User: The target is uridine kinase from Roseivirga pacifica, and the binder is a nanobody.

Target sequence: MAKLILIGGISRSGKSSLAQYLAQHLPHATHIDQDEFVLPVHQIPKINDRTDWETPESIDWQQLIAKVKESLNNHSYVLLEGIFAFQNEALNDQADLKVMLKLPKEEFLVKRRKEQRWGEEPEWFLEHVWKANLIHCNPHQTTIDLTFNGIQPNEFSKIQDKIELLP

Starting nanobody: QVQLVESGGGLVQSGDSLRLSCTASGRLPSTTQFGWYRQAPGKRRELVADITYRGTTEYADSVKGRFTISRDNTKDTVYLQMNSLKPEDTAVYYCNAESRFFTRGYWGKGTQVTVSS

Backbone model:
């Protein structure tokens, strides 16, 4: 039976790196990046005359859930990663493992400031991203199976081992 | 910084086709949405079409069925195929990119499209 793994956590916490590792090391696995499933910009709610990218309502949940269902039919392991990974009840109920990647604020700021590929990120923007990520990455009324604070690459195999032991 | 460069504009006759292209500098994040906007003299800039990373599109009513937006994510390039052009389509066409990772939207300098009767 196909396994669904949810990987949540704050921006720069290692979600994509972990998901990519697992997709490469588990048989018949696929990686779904939640960030690819953003609604058209004009359909995303506004806050203070700006697009509210940092809320679960920015996600095209219908398209994302359809992709997860299709992927579960065609793969042995489906790795869904994103900041909002724990914000959909149906996906939470379907998940075989939920992994939370936390990150101390200072590490988030260091990593985010180091990577400015798409322009400068002023302090007000970094603060907004941090606060919104904290609010929306935390699960409500669901359990997390594994939690890491500042995960290192040498810990990825521990998660792989756990996944391979799932009944 | 992101820079967007449009190409493909020109002078054509009513009923003709044109294909606009816009290429971004460097690799863009998967949250990036491209849009084409146009501004005719004396008018406000208006949305023509936009497209999400996964290919979901929106069109202005005035261009539905005649224009097609598409993108090549491997080249960070967005296209606008404009068929059955009308004099009313005459405008400067602007490429736009929006993303969760941008503090502001990015805009190209525009390319002129002129449709004569």
């Amino acid at each position: 039976m196909a396994k669904l793994i949810l990987i949540g956590g704050i921006s720069r916490s290692g979600k994509s790196s972990l998901a990519q590792y697992l997709a490469q090391h588990l048989p018949h696995a696929t990686h779904i990046d939640q960030d690819e499933f953003v609604l058209p910009v004009h359909q995303i709610p506004k806050i203070n005359d700006r697009t509210d990218w940092e809320t679960p309502e920015s996600i095209d949940w219908q398209q994302l859930i359809a992709k997860v269902k299709e992927s579960l039919n065609n793969h042995s392991y489906v790795l869904l990663e994103g900041i909002f990974a724990f914000q959909n009840e149906a996906l939470n109920d379907q998940a075989d493992l939920k992994v939370m990647l936390k990150l101390p604020k200072e590490e988030f700021l260091v990593k985010r400031r180091k990577e400015q590929r798409w322009g400068e990120e002023p302090e007000w923007f970094l603060e907004h991203v941090w606060k919104a990520n904290l609010i929306h990455c935390n699960p409500h009324q669901t359990t997390i199976d594994l939690t890491f604070n500042g995960i290192q690459p040498n810990e990825f195999s521990k998660i792989q081992d756990k996944i391979e032991l799932l009944p | 910084q992101v820079q967007l460069v449009e190409s493909g504009g020109g002078l054509v006759q009513s009923g003709d086709s044109l294909r606009l292209s816009c290429t971004a500098s460097g690799r863009l994040p998967s949250t990036t949405q491209f849009g084409w906007y146009r501004q005719a003299p004396g008018k406000r800039r208006e949305l023509v079409a936009d497209i999400t990373y996964r290919g979901t599109t929106e069109y202005a009513d005035s261009v539905k069925g005649r224009f097609t937006i598409s993108r090549d994510n491997t080249k960070d390039t967005v296209y606008l195929q404009m068929n059955s052009l009308k004099p009313e389509d005459t405008a400067v066409y602007y490429c736009n990119a929006e993303s969760r990772f941008f503090t502001r939207g990015y805009w190209g300098k525009g390319t002129q499209v002129t449709v004569s009767s």

Where does it sit?

Expert: It covers a surface of helices and loops that includes the target's acidic D35, E36 and E54, the stretch from L39 to Q43, and aromatic W53, W118 and F125. Numbering is sequential along each chain, with no antibody scheme. All structures and outcomes here are computed, not measured in experiments.

User: The first step is R27W/L28W/F102L. In the binder, R27 makes a backbone hydrogen bond to target W118, L28 grazes that residue and F102 rests against it. Does this weaken predicted binding?

Expert: Yes, greatly. The new residues make similar contacts, but binder V2 leaves target W118 and binder R100 loses its salt bridge to target E54. The added bulk or the smaller leucine may unsettle the fit.

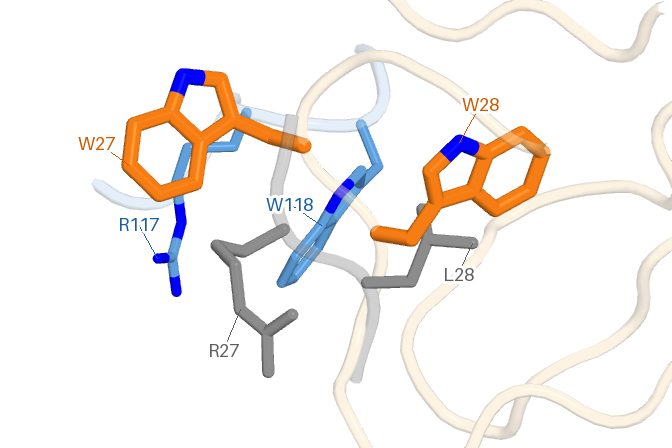
R27W and L28W near target R117 and W118, with old side chains gray, new ones orange and target residues blue. In every panel, a dashed line is a polar contact in that particular model; only those that persist from model to model count as bonds in the text.

User: Next is R54N/E98L. Binder R54 touches target E36 and F37, pairing with E36 but lying near positive K67. Binder E98 meets target V41 and W53. Would you keep or drop it?

Expert: Drop it; predicted binding suffers. Both residues retain those neighbors, with N54 trading the salt bridge for a hydrogen bond to target E36's backbone. Either replacement could be responsible.

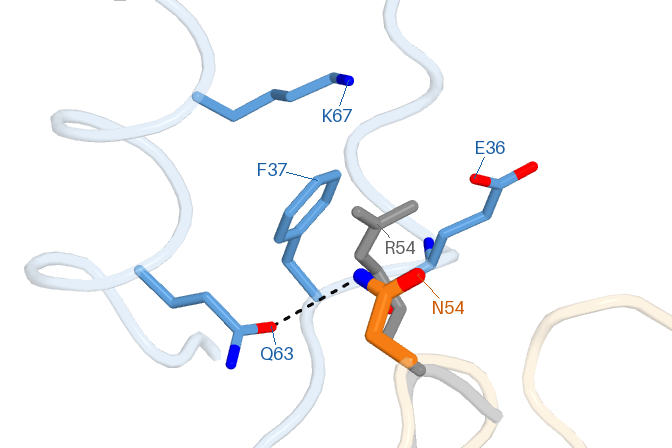
R54N with target E36, F37, Q63 and K67.

User: Imagine a version differing only by T52S/R100F. Binder T52 lies against target P40, while binder R100 forms salt bridges with target D35 and E54 and leans on W53. How would its affinity compare?

Expert: Predicted affinity is far lower, and no reliable pose emerges, so the new contacts are unknown. Removing a positive charge between acidic residues is a plausible cause.

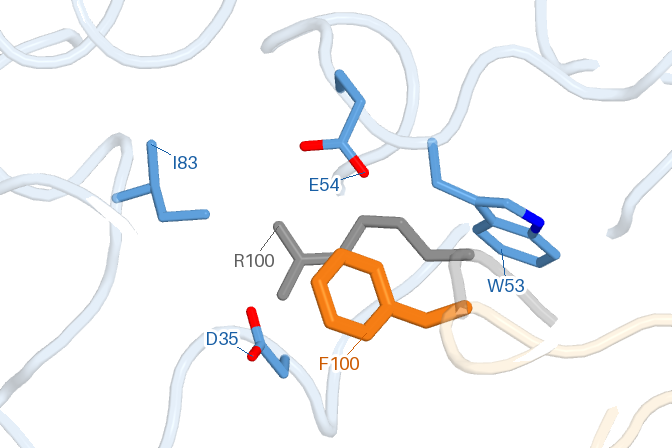
R100F with target D35, W53, E54 and I83.

User: Say what L28V/E98Y does to the interaction. Binder L28 brushes target W118, and binder E98 contacts target V41 and W53.

Expert: It loosens the modelled interaction. V28 still brushes target W118, but Y98 loses V41 and scarcely reaches W53, suggesting the ring fits poorly.

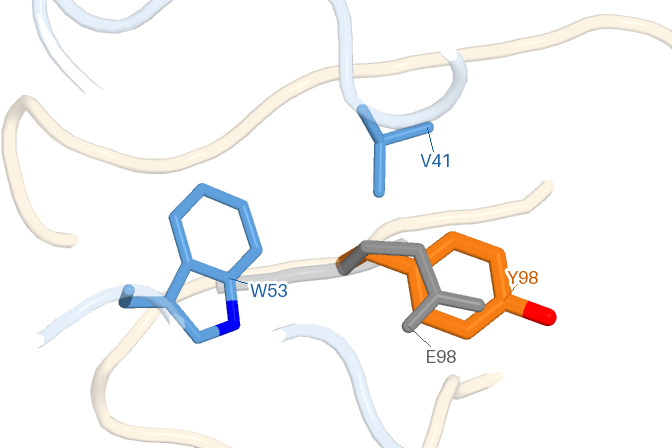
E98Y with target V41 and W53.

User: Consider Q33N/E58D/T103S. Binder Q33 hydrogen-bonds to the backbone of target L39 and V41 and touches P40 and W53. Binder E58 touches target P40 and hydrogen-bonds to Q43, and binder T103 meets target F125. Does this weaken binding?

Expert: No, predicted binding looks unaffected, so the starting design stays. N33 retains the bond to target L39, D58 bonds to target H42 instead, and S103 adds a backbone bond to target R50. Gains may offset losses.

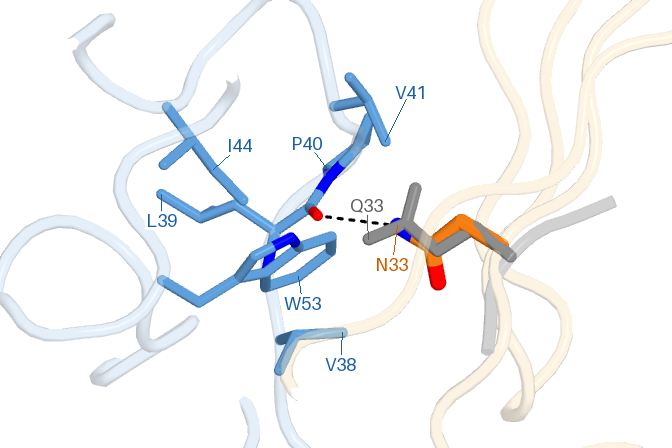
Q33N with target V38, L39, P40, V41, I44 and W53.

User: Would you keep or drop R100N/F102L? Binder R100 pairs with target D35 and E54, and binder F102 sits against target W118.

Expert: Drop it; computed binding suffers badly. N100 touches only target W53. L102 still meets target W118, but binder V2 and R27 lose their hold there. The missing salt bridges probably matter, though F102L may contribute.

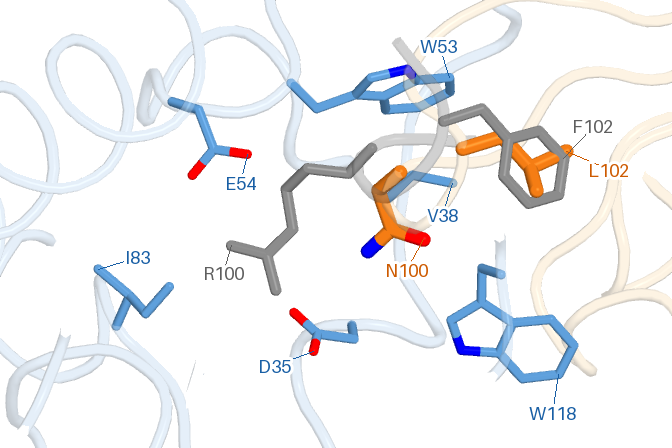
R100N and F102L with target D35, V38, W53, E54, I83 and W118.

User: Picture S30K/D50N/S99A. Binder S30 only skims target D33, D35 and E36, binder D50 hydrogen-bonds to target H42, and binder S99 skims target W53. How would affinity compare?

Expert: Predicted affinity is higher, and this becomes the current lead. K30 forms salt bridges with target D33 and E36, A99 makes a backbone hydrogen bond to target W53, and N50 gives up the H42 bond. Lysine beside an acidic patch is the likeliest gain, though it isn't tested alone.

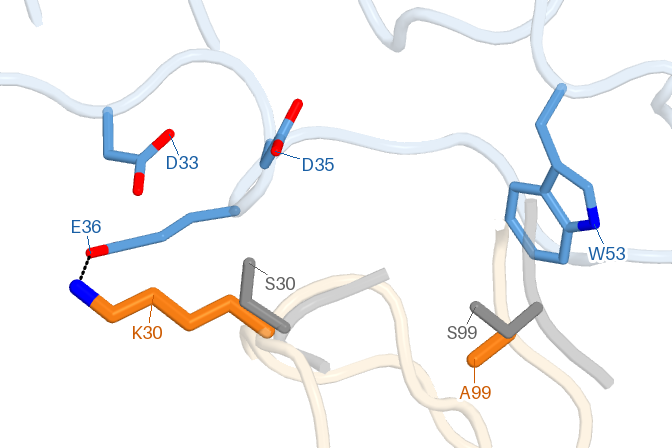
S30K and S99A with target D33, D35, E36 and W53.

User: What does T31G/A99D do to the interaction? Binder T31 rests on target D35 and V38, and binder A99 has that backbone bond to target W53.

Expert: Nothing notable; the modelled interaction holds, and the current lead stays. Both new residues make only faint contact, and binder K30 loses its bridge to target D33. Binder E98 regains target W53, which may partly compensate.

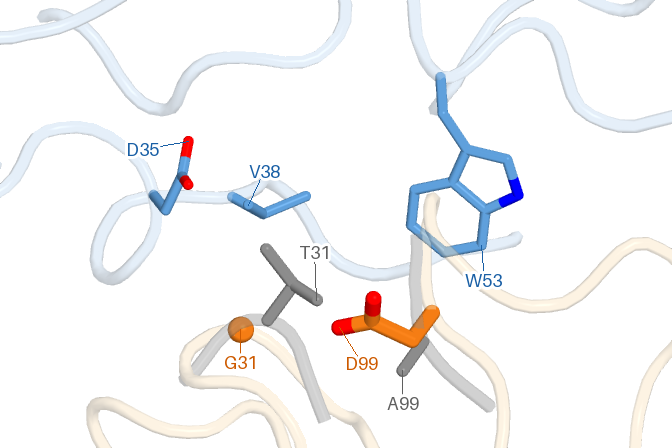
T31G and A99D with target D35, V38 and W53.

User: In the binder, T52 touches target P40 and Y106 hydrogen-bonds to the backbone of target W118. Does T52F/Y106F weaken binding?

Expert: Yes, sharply, in the prediction. F52 still meets target P40, but F106 lacks the hydroxyl for that bond. Several contacts with the target's acidic patch also vanish, so the bulkier F52 may shift the binder too.

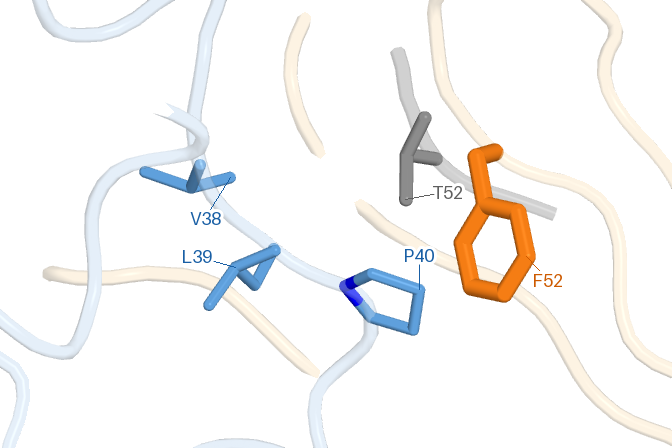
T52F with target V38, L39 and P40.

User: Keep or drop E58F/R100S? Binder E58 now touches target P40 and hydrogen-bonds to H42, while binder R100 bridges target D35 and E54.

Expert: Drop it; predicted binding falls steeply. F58 lies against target H42, and S100 retains only target W53. Losing the arginine again accompanies a large decline, which points to its charge and reach.

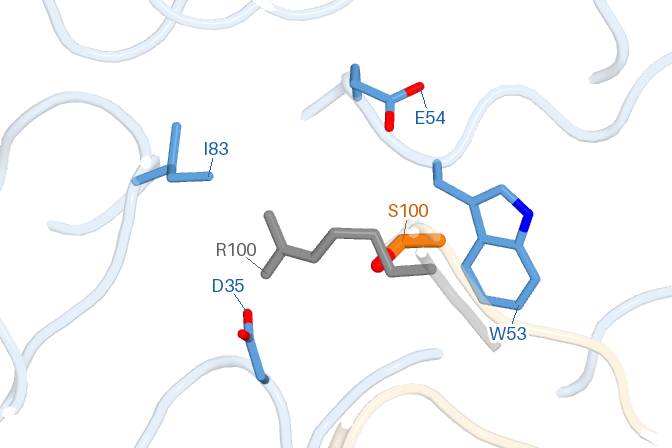
R100S with target D35, W53, E54 and I83.

User: Suppose the current lead changes only by Q33N/E58I. Binder Q33 bonds to the backbone of target L39 and V41, and binder E58 contacts target P40 and H42. How would affinity compare?

Expert: Expected affinity is higher, making this the current lead. N33 retains the backbone bond to target V41, and I58 nestles against target P40 and Q43. Q33N appeared earlier in a neutral step, so a nonpolar side chain beside the proline may be the advantage, though the accompanying replacements differ.

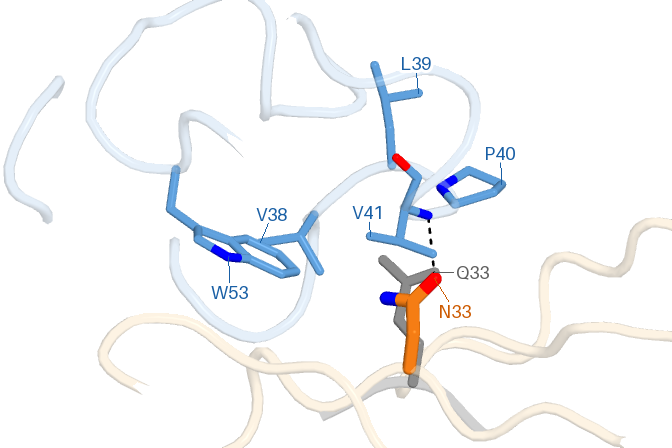
Q33N with target V38, L39, P40, V41 and W53.

User: Say what E98F/A99F/F102Y does. Binder E98 touches target V41, binder A99 bonds through its backbone to target W53, and binder F102 lies on target W118.

Expert: It greatly loosens the predicted interaction, leaving no trustworthy pose. Two added rings in CDR3 may crowd the interface, but that is uncertain.

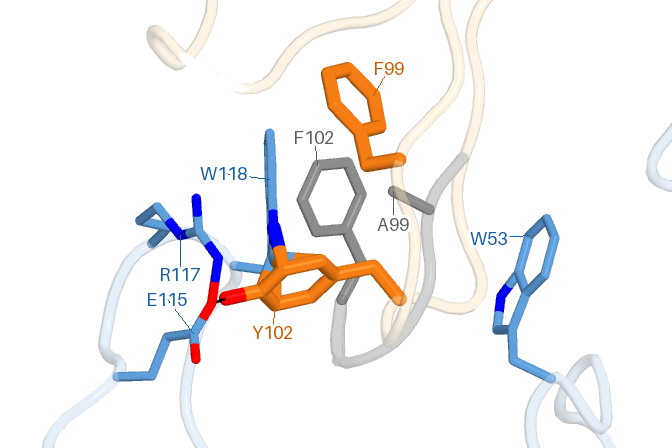
A99F and F102Y with target W53, E115, R117 and W118.

User: Binder E98 meets target V41, and binder Y106 bonds to target W118's backbone. Does E98D/Y106K weaken binding?

Expert: Yes, predicted binding is much weaker, and the binder cannot be placed with confidence. Aspartate shortens the reach at 98 and lysine removes the ring and hydroxyl at 106; either could matter.

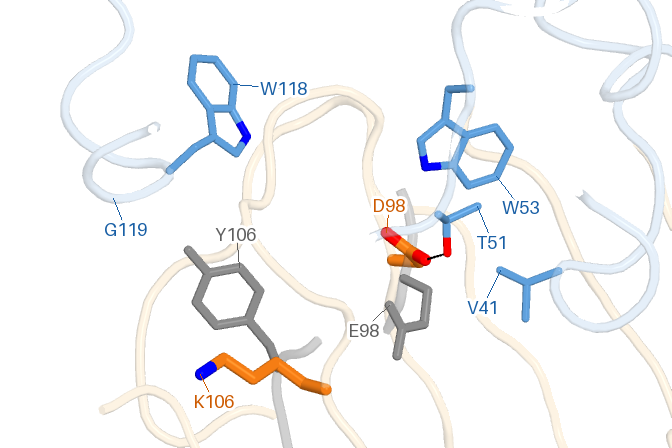
E98D and Y106K with target V41, T51, W53, W118 and G119.

User: Would you keep R27W/N50H/R54F? Binder R27 now just grazes target W118, and binder N50 touches target H42. Binder R54 meets target E36, F37 and Q63, pairing with E36 near K67.

Expert: Drop it; computed binding suffers heavily, with no dependable pose. Three new rings might be hard to accommodate, but no contacts are available to show which is at fault.

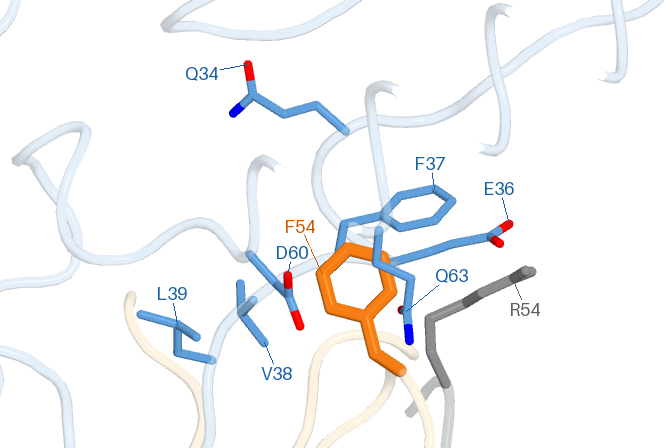
R54F, laid onto the earlier design's pose, with target Q34, E36, F37, V38, L39, D60 and Q63.

User: Imagine R54V/F101Y. Binder R54 has those same contacts, and binder F101 now sits among target R112, F125 and V129. How would affinity compare?

Expert: Predicted affinity is higher, and this is now the current lead. V54 retains target E36 and F37, giving up the salt bridge but also the like charge near K67. Y101 adds target S11, perhaps helped by its hydroxyl. Either could explain the gain, which comes despite binder R100 losing its bridge to target E54.

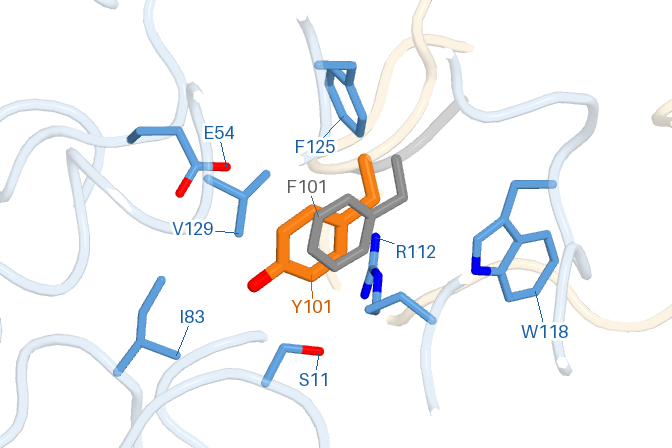
F101Y with target S11, E54, I83, R112, W118, F125 and V129.

User: What does P29Y/N50R do to the interaction? Binder P29 rests on target W118, and binder N50 now lightly brushes target P40, V41 and H42.

Expert: It loosens the modelled interaction severely, and no credible pose results. Losing proline may reshape CDR1, or arginine may be too long for its space.

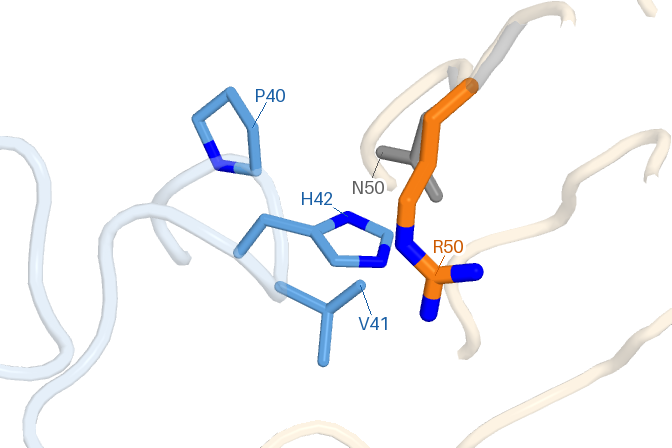
N50R, laid onto the earlier design's pose, with target P40, V41 and H42.

User: Which design is best overall?

Expert: The one carrying S30K/Q33N/D50N/R54V/E58I/S99A/F101Y. It is predicted to bind far better than the start, with a confidently modelled interface.

Its sequence: QVQLVESGGGLVQSGDSLRLSCTASGRLPKTTNFGWYRQAPGKRRELVANITYVGTTIYADSVKGRFTISRDNTKDTVYLQMNSLKPEDTAVYYCNAEARYFTRGYWGKGTQVTVSS

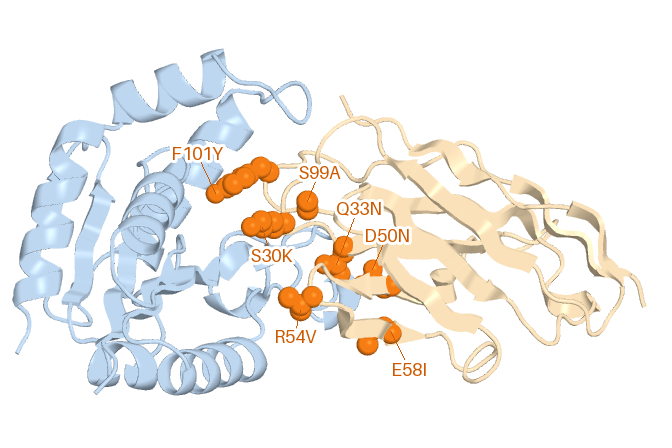
The final complex, with the target pale blue, the binder pale orange and side chains that differ from the start as orange spheres.

User: So what does this target want from a binder?

Expert: The predictions favor positive side chains facing its acidic patch: binder K30 against target D33 and E36, and binder R100 against target D35. Around target L39 to V41, they favor modest side chains, with an amide at binder 33 for backbone hydrogen bonds, and binder T52 and I58 against the proline. Binder 54 does well with a compact valine beside target F37.

They also favor rings against the target's aromatic residues: binder Y101 by target F125, and binder P29, F102 and Y106 around target W118, with the tyrosine's hydroxyl bonding to the backbone.

They argue against replacing binder E98, R100, F102 or Y106, and against bulky residues at binder 27, 50 or 52. Every step changes several positions at once, so each of these preferences remains an inference.